The target was a bacterial molybdenum-iron cluster-binding protein of the NifB/NifX family, or possibly one domain of it.

Target sequence: MKVAVTSQGEELSSEIDPRFGRAKWPIVVDTETGKSEAHDNSVNLNAAQGAGIQTGQNIANLGVEAVITGNVGPNAFKTLNAANVKIFLAEKQTVQDAIDSFKAGKLKEVDNANVEGHWI

Its site was a mostly helical surface, occupied by a 65-residue minibinder.

Starting binder sequence: DKVEEVKRLLEALKAQGKIPPKIAKALQEIADEYAKKSGGSSSSSSGTSDDDIDDIFGFAKSALS

Computed backbone of the complex, before any changes:
């Protein structure tokens, strides 16, 4: 199962980036193999508008079944939901810790946006 | 005016194959909800704000460029 985690760095030891659309490093992790791949999202850090939608579309195109992040705006939520990507919220922790919590069923799945569109 | 422009841009993106139809539909629904709000109401109970429509507009313009 492929899961994307919004990360401040390229490594599993990096902290989660709580911003969904403007996170520099979405990391795709295969929870069965433990394989990970960091993706450069820096183009969306500089976006004045639409970062959540563009990041959401990009992540959906990676074939992930879920995303783990700190917050998601209404537009990002609609984008991911339309693509059948589940959304889970994680508190400040490392990417690896968030993946472990996800596998243990400890993360809360979002059924609605939890921030206005310009969070962080 | 902005709602109409956003919907036009989203249709163009969909027609060009630059956005999945399901995502385009979801974003157009947001624009439709905003249009109901713009009828003089400032209520945020619909869950759609000026920031949301501006965000879609910026995305669509960027994706077409």
């Amino acid at each position: 199962m492929k899961v994307a985690v919004t990360s401040q760095g390229e490594e599993l030891s990096s902290e989660i980036d709580p911003r969904f659309g403007r996170a520099k490093w979405p990391i795709v992790v295969d929870t069965e193999t433990g394989k990970s791949e960091a993706h450069d999202n820096s183009v969306n850090l500089n976006a004045a508008q639409g970062a959540g939608i563009q990041t959401g579309q990009n992540i959906a195109n990676l074939g992930v079944e879920a995303v783990i992040t700190g917050n998601v705006g209404p537009n990002a939520f609609k984008t991911l939901n339309a693509a059948n990507v589940k959304i889970f919220l994680a508190e400040k922790q490392t990417v690896q810790d968030a993946i472990d919590s996800f596998k243990a069923g400890k993360l809360k799945e979002v059924d609605n946006a939890n921030v206005e569109g310009h969070w962080i | 005016d902005k709602v109409e422009e956003v919907k036009r841009l989203l249709e163009a993106l969909k027609a060009q194959g630059k956005i999945p139809p399901k995502i385009a539909k979801a974003l157009q629904e947001i624009a439709d909800e905003y249009a109901k709000k713009s009828g003089g109401s400032s209520s945020s109970s619909s869950g759609t704000s000026d920031d949301d429509i501006d965000d879609i507009f910026g995305f669509a313009k960027s994706a077409l460029s």

On the target, a loop bearing Gln49 and Gly50 led into a helix carrying Ile53, Gln54 and Gln57, while another helix supplied Pro74, Asn75, Lys78, Thr79 and Ala82. The binder met this surface with loop residue Pro20, with Ile23, Leu27 and Ile30 of helix 2, and with Asp52, Asp55, Ile56 and Phe59 of helix 3. All structures and binding effects were computed rather than measured, and may be mistaken.

The first candidate had histidine in place of Asp54, in helix 3. The predicted verdict for binding was essentially no change. The aspartate had only grazed target Gln49, whereas the histidine hydrogen-bonded to it through its own backbone. Such a bond needs no particular side chain, and it brought no evident benefit. The starting design remained the running best.

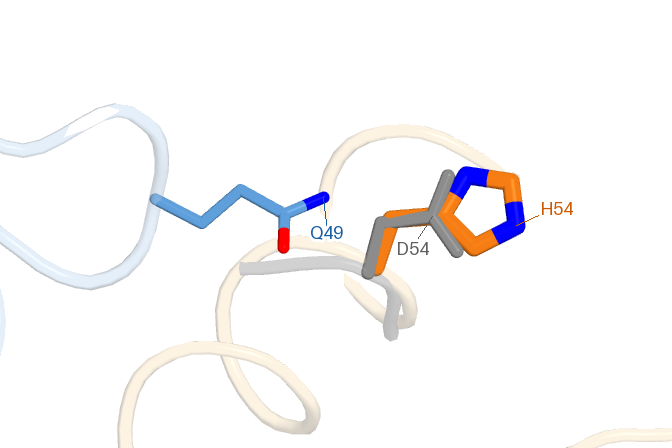
Histidine (orange) in place of binder Asp54 (gray), with target Gln49 in blue. Throughout, dashed lines are the polar contacts of just the one model drawn; the text follows the consensus of the predictions, so the two can differ.

The next candidate put leucine in place of each of Lys18, Asp52 and Gly58. Computationally, it bound far less favorably than the running best and was dropped. Loop residue Lys18 and helix 3 residue Gly58 had been marginal, but Asp52 had rested against target Pro74 and made a backbone hydrogen bond to target Asn75. The variant could not be placed reliably on the target, so no single leucine could be blamed.

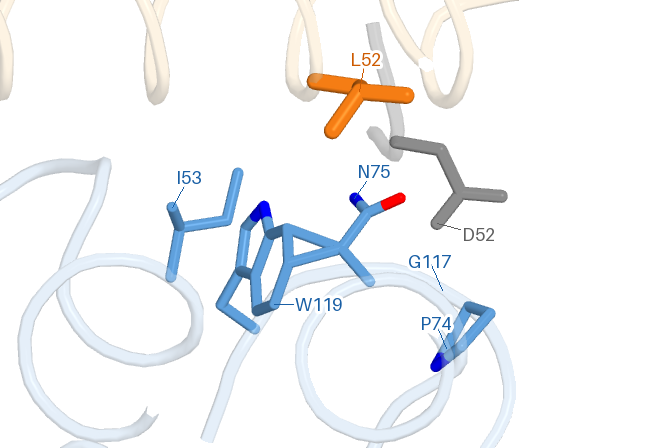
Leucine in place of binder Asp52, with target Ile53, Pro74, Asn75 and Trp119.

Glutamate in place of each of Lys18, Lys22 and Ala26 probably impaired binding severely, according to the prediction. In helix 2, Lys22 had brushed target Ala82 and Asn84, and Ala26 had brushed target Lys78 and Ala82. No dependable binding geometry emerged afterward. The sharp shift toward negative charge may have disturbed the interface or the binder's fold, and the set was discarded.

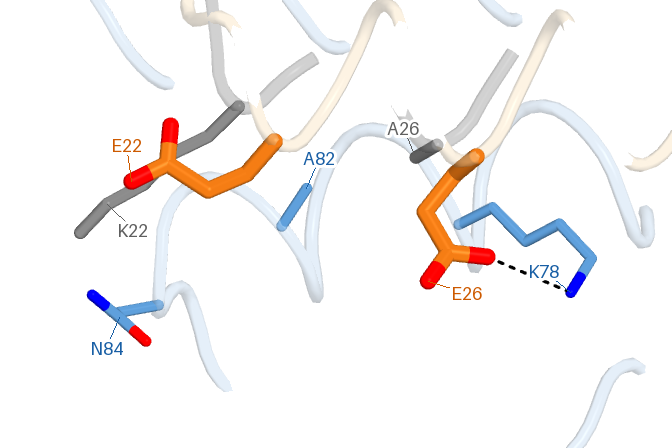
Glutamates in place of binder Ala26 and Lys22, with target Lys78, Ala82 and Asn84.

Glutamine in place of Asp52 appeared beneficial to predicted binding. It preserved the packing on target Pro74 and the backbone bond to target Asn75, and its side chain now also lay against Asn75 and hydrogen-bonded to it. Glutamine is longer than aspartate and can donate as well as accept hydrogen bonds, which plausibly suited that amide. In helix 2, Ala26 settled against target Lys78, and Glu29 formed a salt bridge with the same lysine. This candidate became the running best.

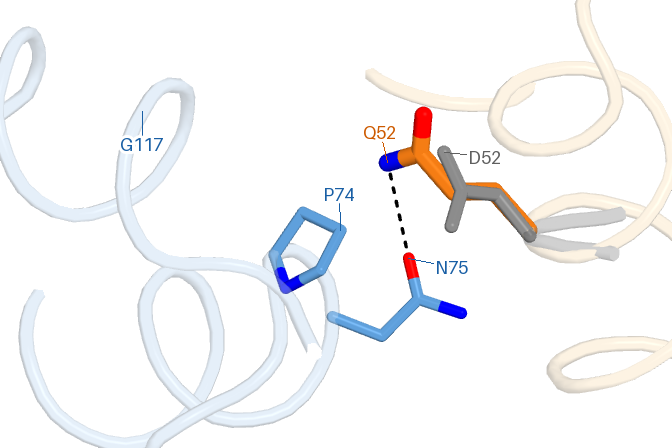
Glutamine in place of binder Asp52, with target Pro74, Asn75 and Gly117.

Introducing valine in place of Ile19 kept the modelled affinity about where it was. Both versions of this loop residue only skimmed target Gln57, so shortening the branched side chain apparently gave up little. Ile19 stayed.

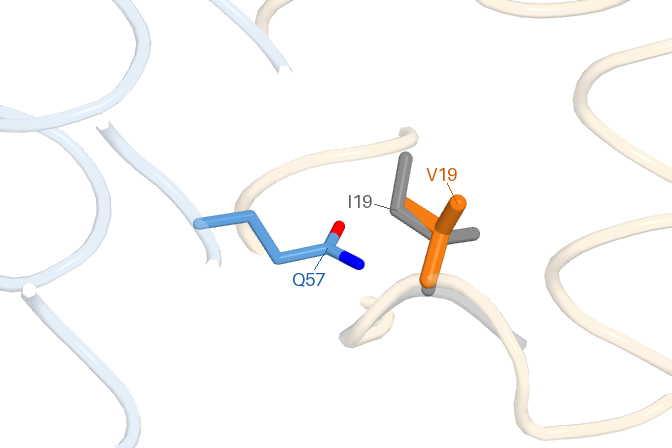
Valine in place of binder Ile19, with target Gln57.

With phenylalanine in place of Gln52, threonine in place of Asp55 and asparagine in place of Gly58, the computed verdict was a large impairment. In the running best, Gln52 and Asp55 both hydrogen-bonded to target Asn75, and Asp55 also to the backbone of target Gly50. A phenyl ring cannot stand in for an amide in such bonds, and threonine has less reach than aspartate. Disruption of this network was likely, though the variant gave no trustworthy complex to inspect. It was set aside.

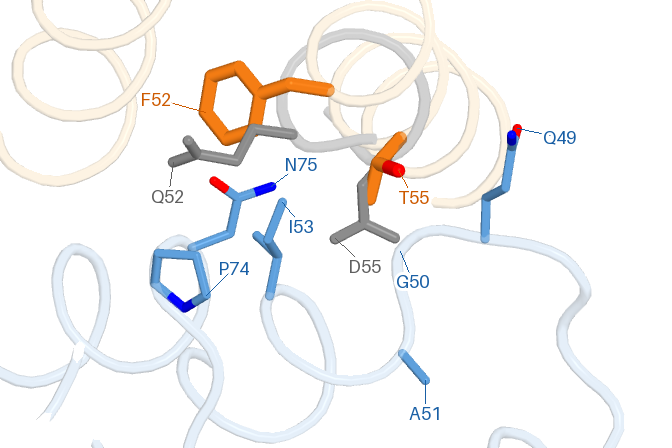
Phenylalanine and threonine in place of binder Gln52 and Asp55, overlaid on the earlier design's pose, with target Gly50, Ile53, Pro74 and Asn75.

The binder carrying valine in place of Pro20, tyrosine in place of Ala26 and glutamine in place of Asp54 was computed to bind much less favorably than the running best. Val20 still lay against target Gln57 and added a backbone bond to it, while position 54 stayed peripheral. Tyr26 leaned on target Ala82 instead of Lys78, the Glu29 salt bridge disappeared, and binder Ile30 left target Asn75. New packing of binder Lys22 on target Ala82 and binder Phe59 on target Gly50 did not compensate. The bulky tyrosine may have displaced helix 2, but it was not tested alone. Nothing was carried forward.

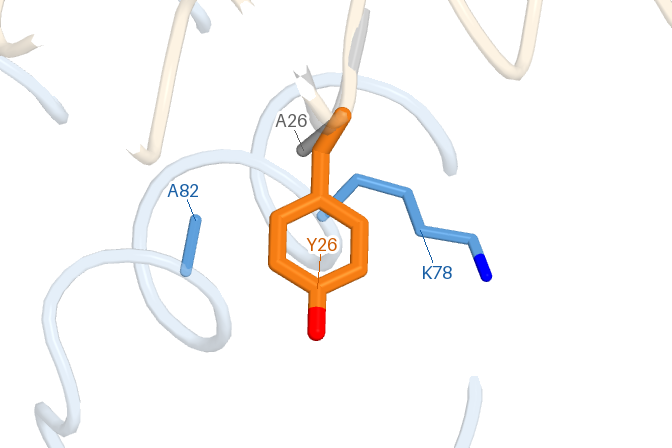
Tyrosine in place of binder Ala26, with target Lys78 and Ala82.

Alanine in place of Gly39 probably made no difference to binding, as modelled. Alanine generally favors a helix more than glycine does, but neither residue engaged the target from this helix 2 position. Gly39 was retained.

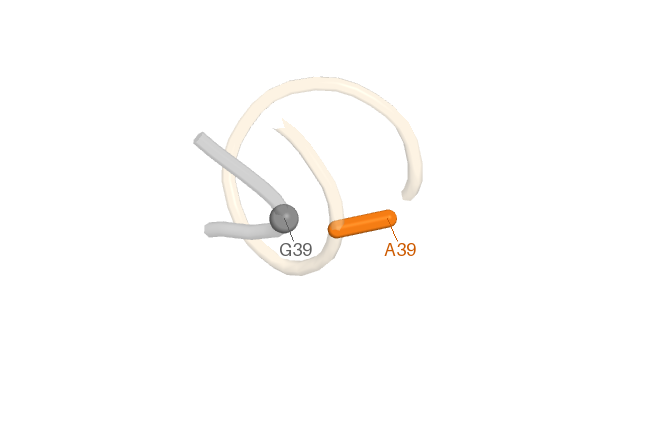
Alanine in place of binder Gly39, with no target residue near enough to show.

Leucine in place of Pro20, valine in place of Thr48 and arginine in place of Ser62 together appeared to benefit predicted binding. Ser62, in helix 3, had made no lasting contact, whereas the long arginine, a good hydrogen-bond donor, reached target Asn44 and the backbone of target Gln49. Leu20 exchanged packing on target Gln57 for a backbone bond to it, perhaps using the amide hydrogen that proline lacks, and binder Ile19 now packed there. Position 48 lost a faint contact with target Trp119, and binder Ile30 came off target Asn75. The new bonds offered a plausible explanation, although the credit could not be divided. All three replacements entered the running best.

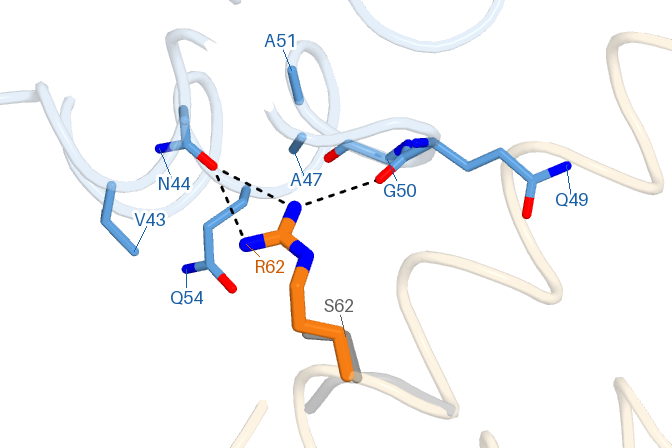
Arginine in place of binder Ser62, with target Val43, Asn44, Gln49 and Gln54.

Introducing phenylalanine in place of Leu20, alanine in place of Leu27 and glutamate in place of Asp55 sharply lowered the expected affinity. Phe20 kept the backbone bond to target Gln57 and added packing on target Ala60 and Asn61. Ala27, however, lost the leucine's hydrophobic contact with target Ile53. Glu55 still bonded to target Asn75 and packed on it and Gly50, but its bond to the target backbone moved from Gly50 to Gly52. Uncovering Ile53 or lengthening the acid may have outweighed the added contacts, and the candidate was dropped.

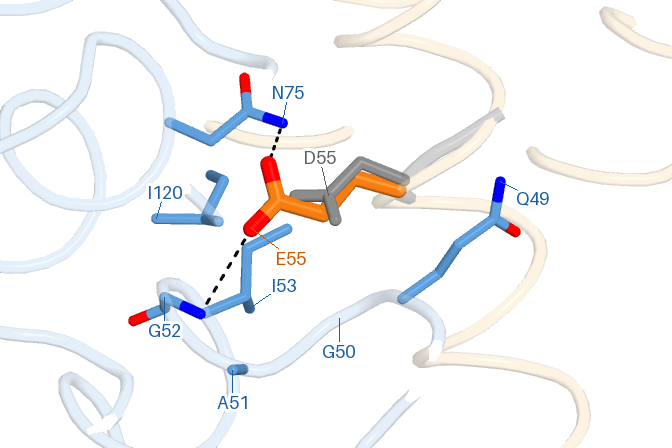
Glutamate in place of binder Asp55, with target Gly50, Gly52, Ile53 and Asn75.

For valine in place of Gln52, asparagine in place of Gly58 and methionine in place of Arg62, the predicted verdict was a severe impairment. Asn58 gained packing and a hydrogen bond with target Gln49. Against that, Val52 retained only the backbone bond to target Asn75, Met62 lost the arginine's hydrogen bonds, and binder Glu29 lost its salt bridge. Nonpolar side chains seemed poor substitutes opposite these polar partners. The running best stood.

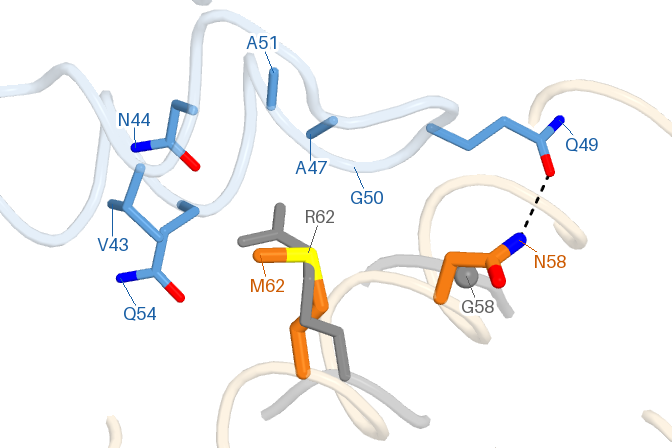
Methionine and asparagine in place of binder Arg62 and Gly58, with target Asn44, Gln49, Gly50 and Gln54.

Another candidate had alanine in place of Ser42, asparagine in place of Ser45 and lysine in place of Gly47. Computationally, it bound favorably compared with the running best. All three positions lay in the loop between helices 2 and 3, and none touched the target consistently before or after, so the contacts did not explain the gain. An effect on loop flexibility or charge was possible. This became the running best.

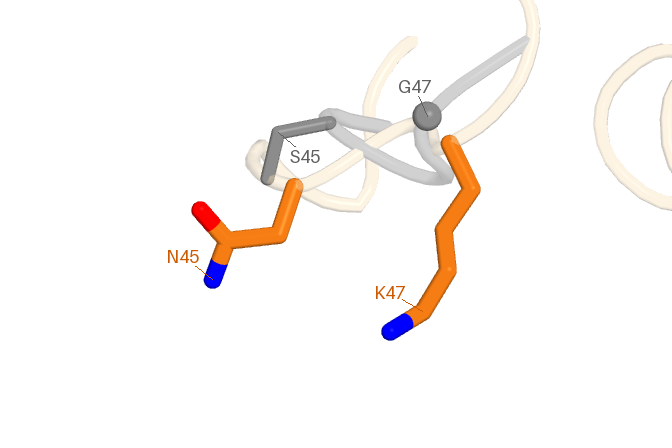
Lysine and asparagine in place of binder Gly47 and Ser45, with no target residue close enough to draw.

Tryptophan in place of Gln52, leucine in place of Asp55 and histidine in place of Phe59 probably weakened binding greatly, by the calculation. The replacements removed the side chains that bonded to target Asn75 and Gly50, and put a smaller, more polar ring where Phe59 had covered target Ile53 and Gln54. Any of these might have mattered, but no credible bound arrangement was found. None was kept.

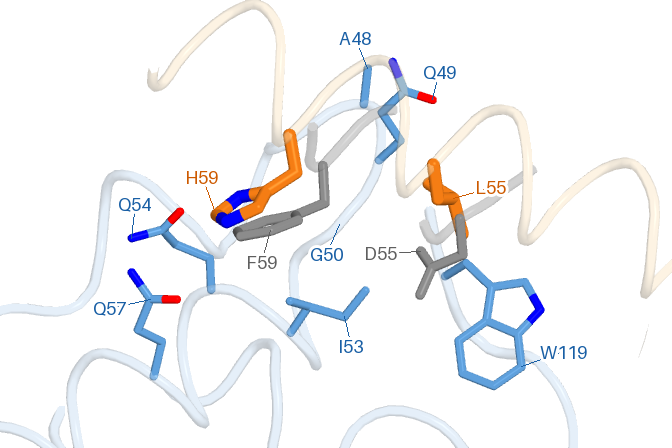
Leucine and histidine in place of binder Asp55 and Phe59, with target Gly50, Ile53, Gln54 and Gln57.

Isoleucine in place of Lys7, glutamate in place of Ala12 and glycine in place of Ser41 appeared inconsequential for modelled binding. The first two sat in helix 1 and the third in the long loop, all without persistent target contact in either form. The running best was unchanged.

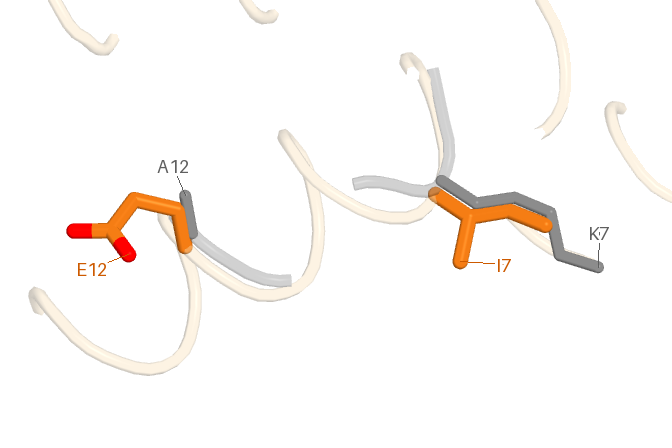
Isoleucine and glutamate in place of binder Lys7 and Ala12, with no target residue within drawing range.

Introducing threonine alone in place of Asp55 lowered the predicted affinity steeply. The hydrogen bonds to target Asn75 and the Gly50 backbone vanished, leaving only glancing contacts with those residues and target Gln49 and Ile53. This candidate isolated position 55, and suggested that a short, neutral hydroxyl side chain could not bridge the target's loop and helix as the carboxylate did. Asp55 stayed.

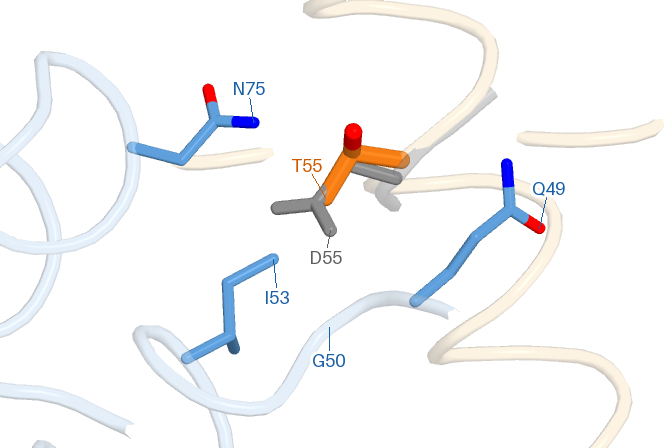
Threonine in place of binder Asp55, with target Gln49, Gly50, Ile53 and Asn75.

With valine in place of both Glu29 and Gln52, and leucine in place of Asp54, the computed verdict was impairment. Val29 could not form the salt bridge with target Lys78, and binder Ala26 also lost its hold on that lysine. Val52 again kept only its backbone bond to target Asn75, while Leu54 remained at the fringe of target Gln49. The losses at positions 29 and 52 were the likelier causes, and the candidate was not adopted.

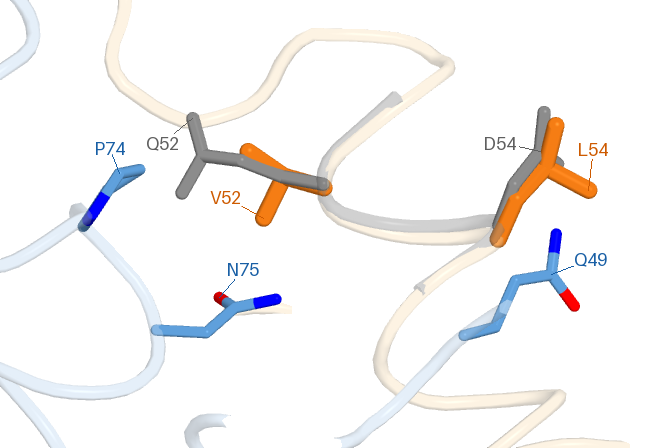
Valine and leucine in place of binder Gln52 and Asp54, with target Gln49, Pro74 and Asn75.

The best design overall differed from the start by Leu20, Ala42, Asn45, Lys47, Val48, Gln52 and Arg62. It was predicted to bind far better than the starting binder, and its interface was modelled with confidence.

Final binder sequence: DKVEEVKRLLEALKAQGKILPKIAKALQEIADEYAKKSGGSASSNSKVSDDQIDDIFGFAKRALS

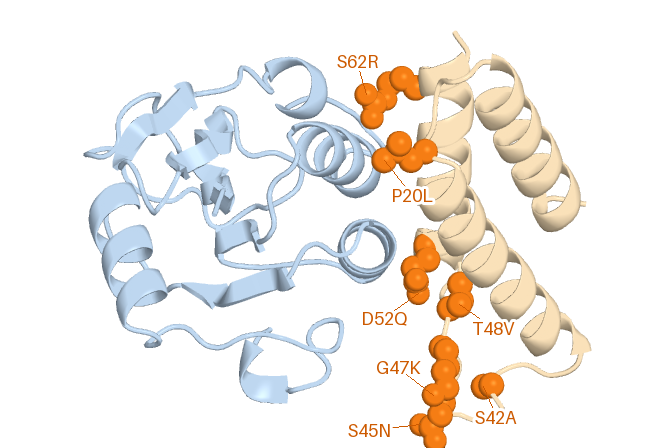
The whole final complex, with the target in pale blue, the binder in pale orange and side chains that differ from the start as orange spheres.

The predictions favored a binder that covered target Ile53 with sizeable hydrophobic side chains, here Leu27, Ile56 and Phe59, and surrounded them with well-matched polar groups. The clearest preferences, each supported by a single replacement, were aspartate at binder position 55, linking target Asn75 to the Gly50 backbone, and glutamine at 52, against target Pro74 and Asn75. Combined replacements also pointed to a long hydrogen-bond donor at 62 for target Asn44, and to a small residue at 26 with an acid at 29 for target Lys78, on which binder Ile30 also rested. Binder Ile23 lay against target Gln57 and Thr79, and binder residues 18 to 20 held Gln57 through backbone bonds and Ile19 packing.

The predictions disfavored threonine at 55, along with sets that otherwise replaced that aspartate, put hydrophobic residues at 29, 52 or 62, enlarged Ala26, or shrank Leu27 or Phe59. Extra contacts at the rim did not rescue candidates that gave up these central interactions.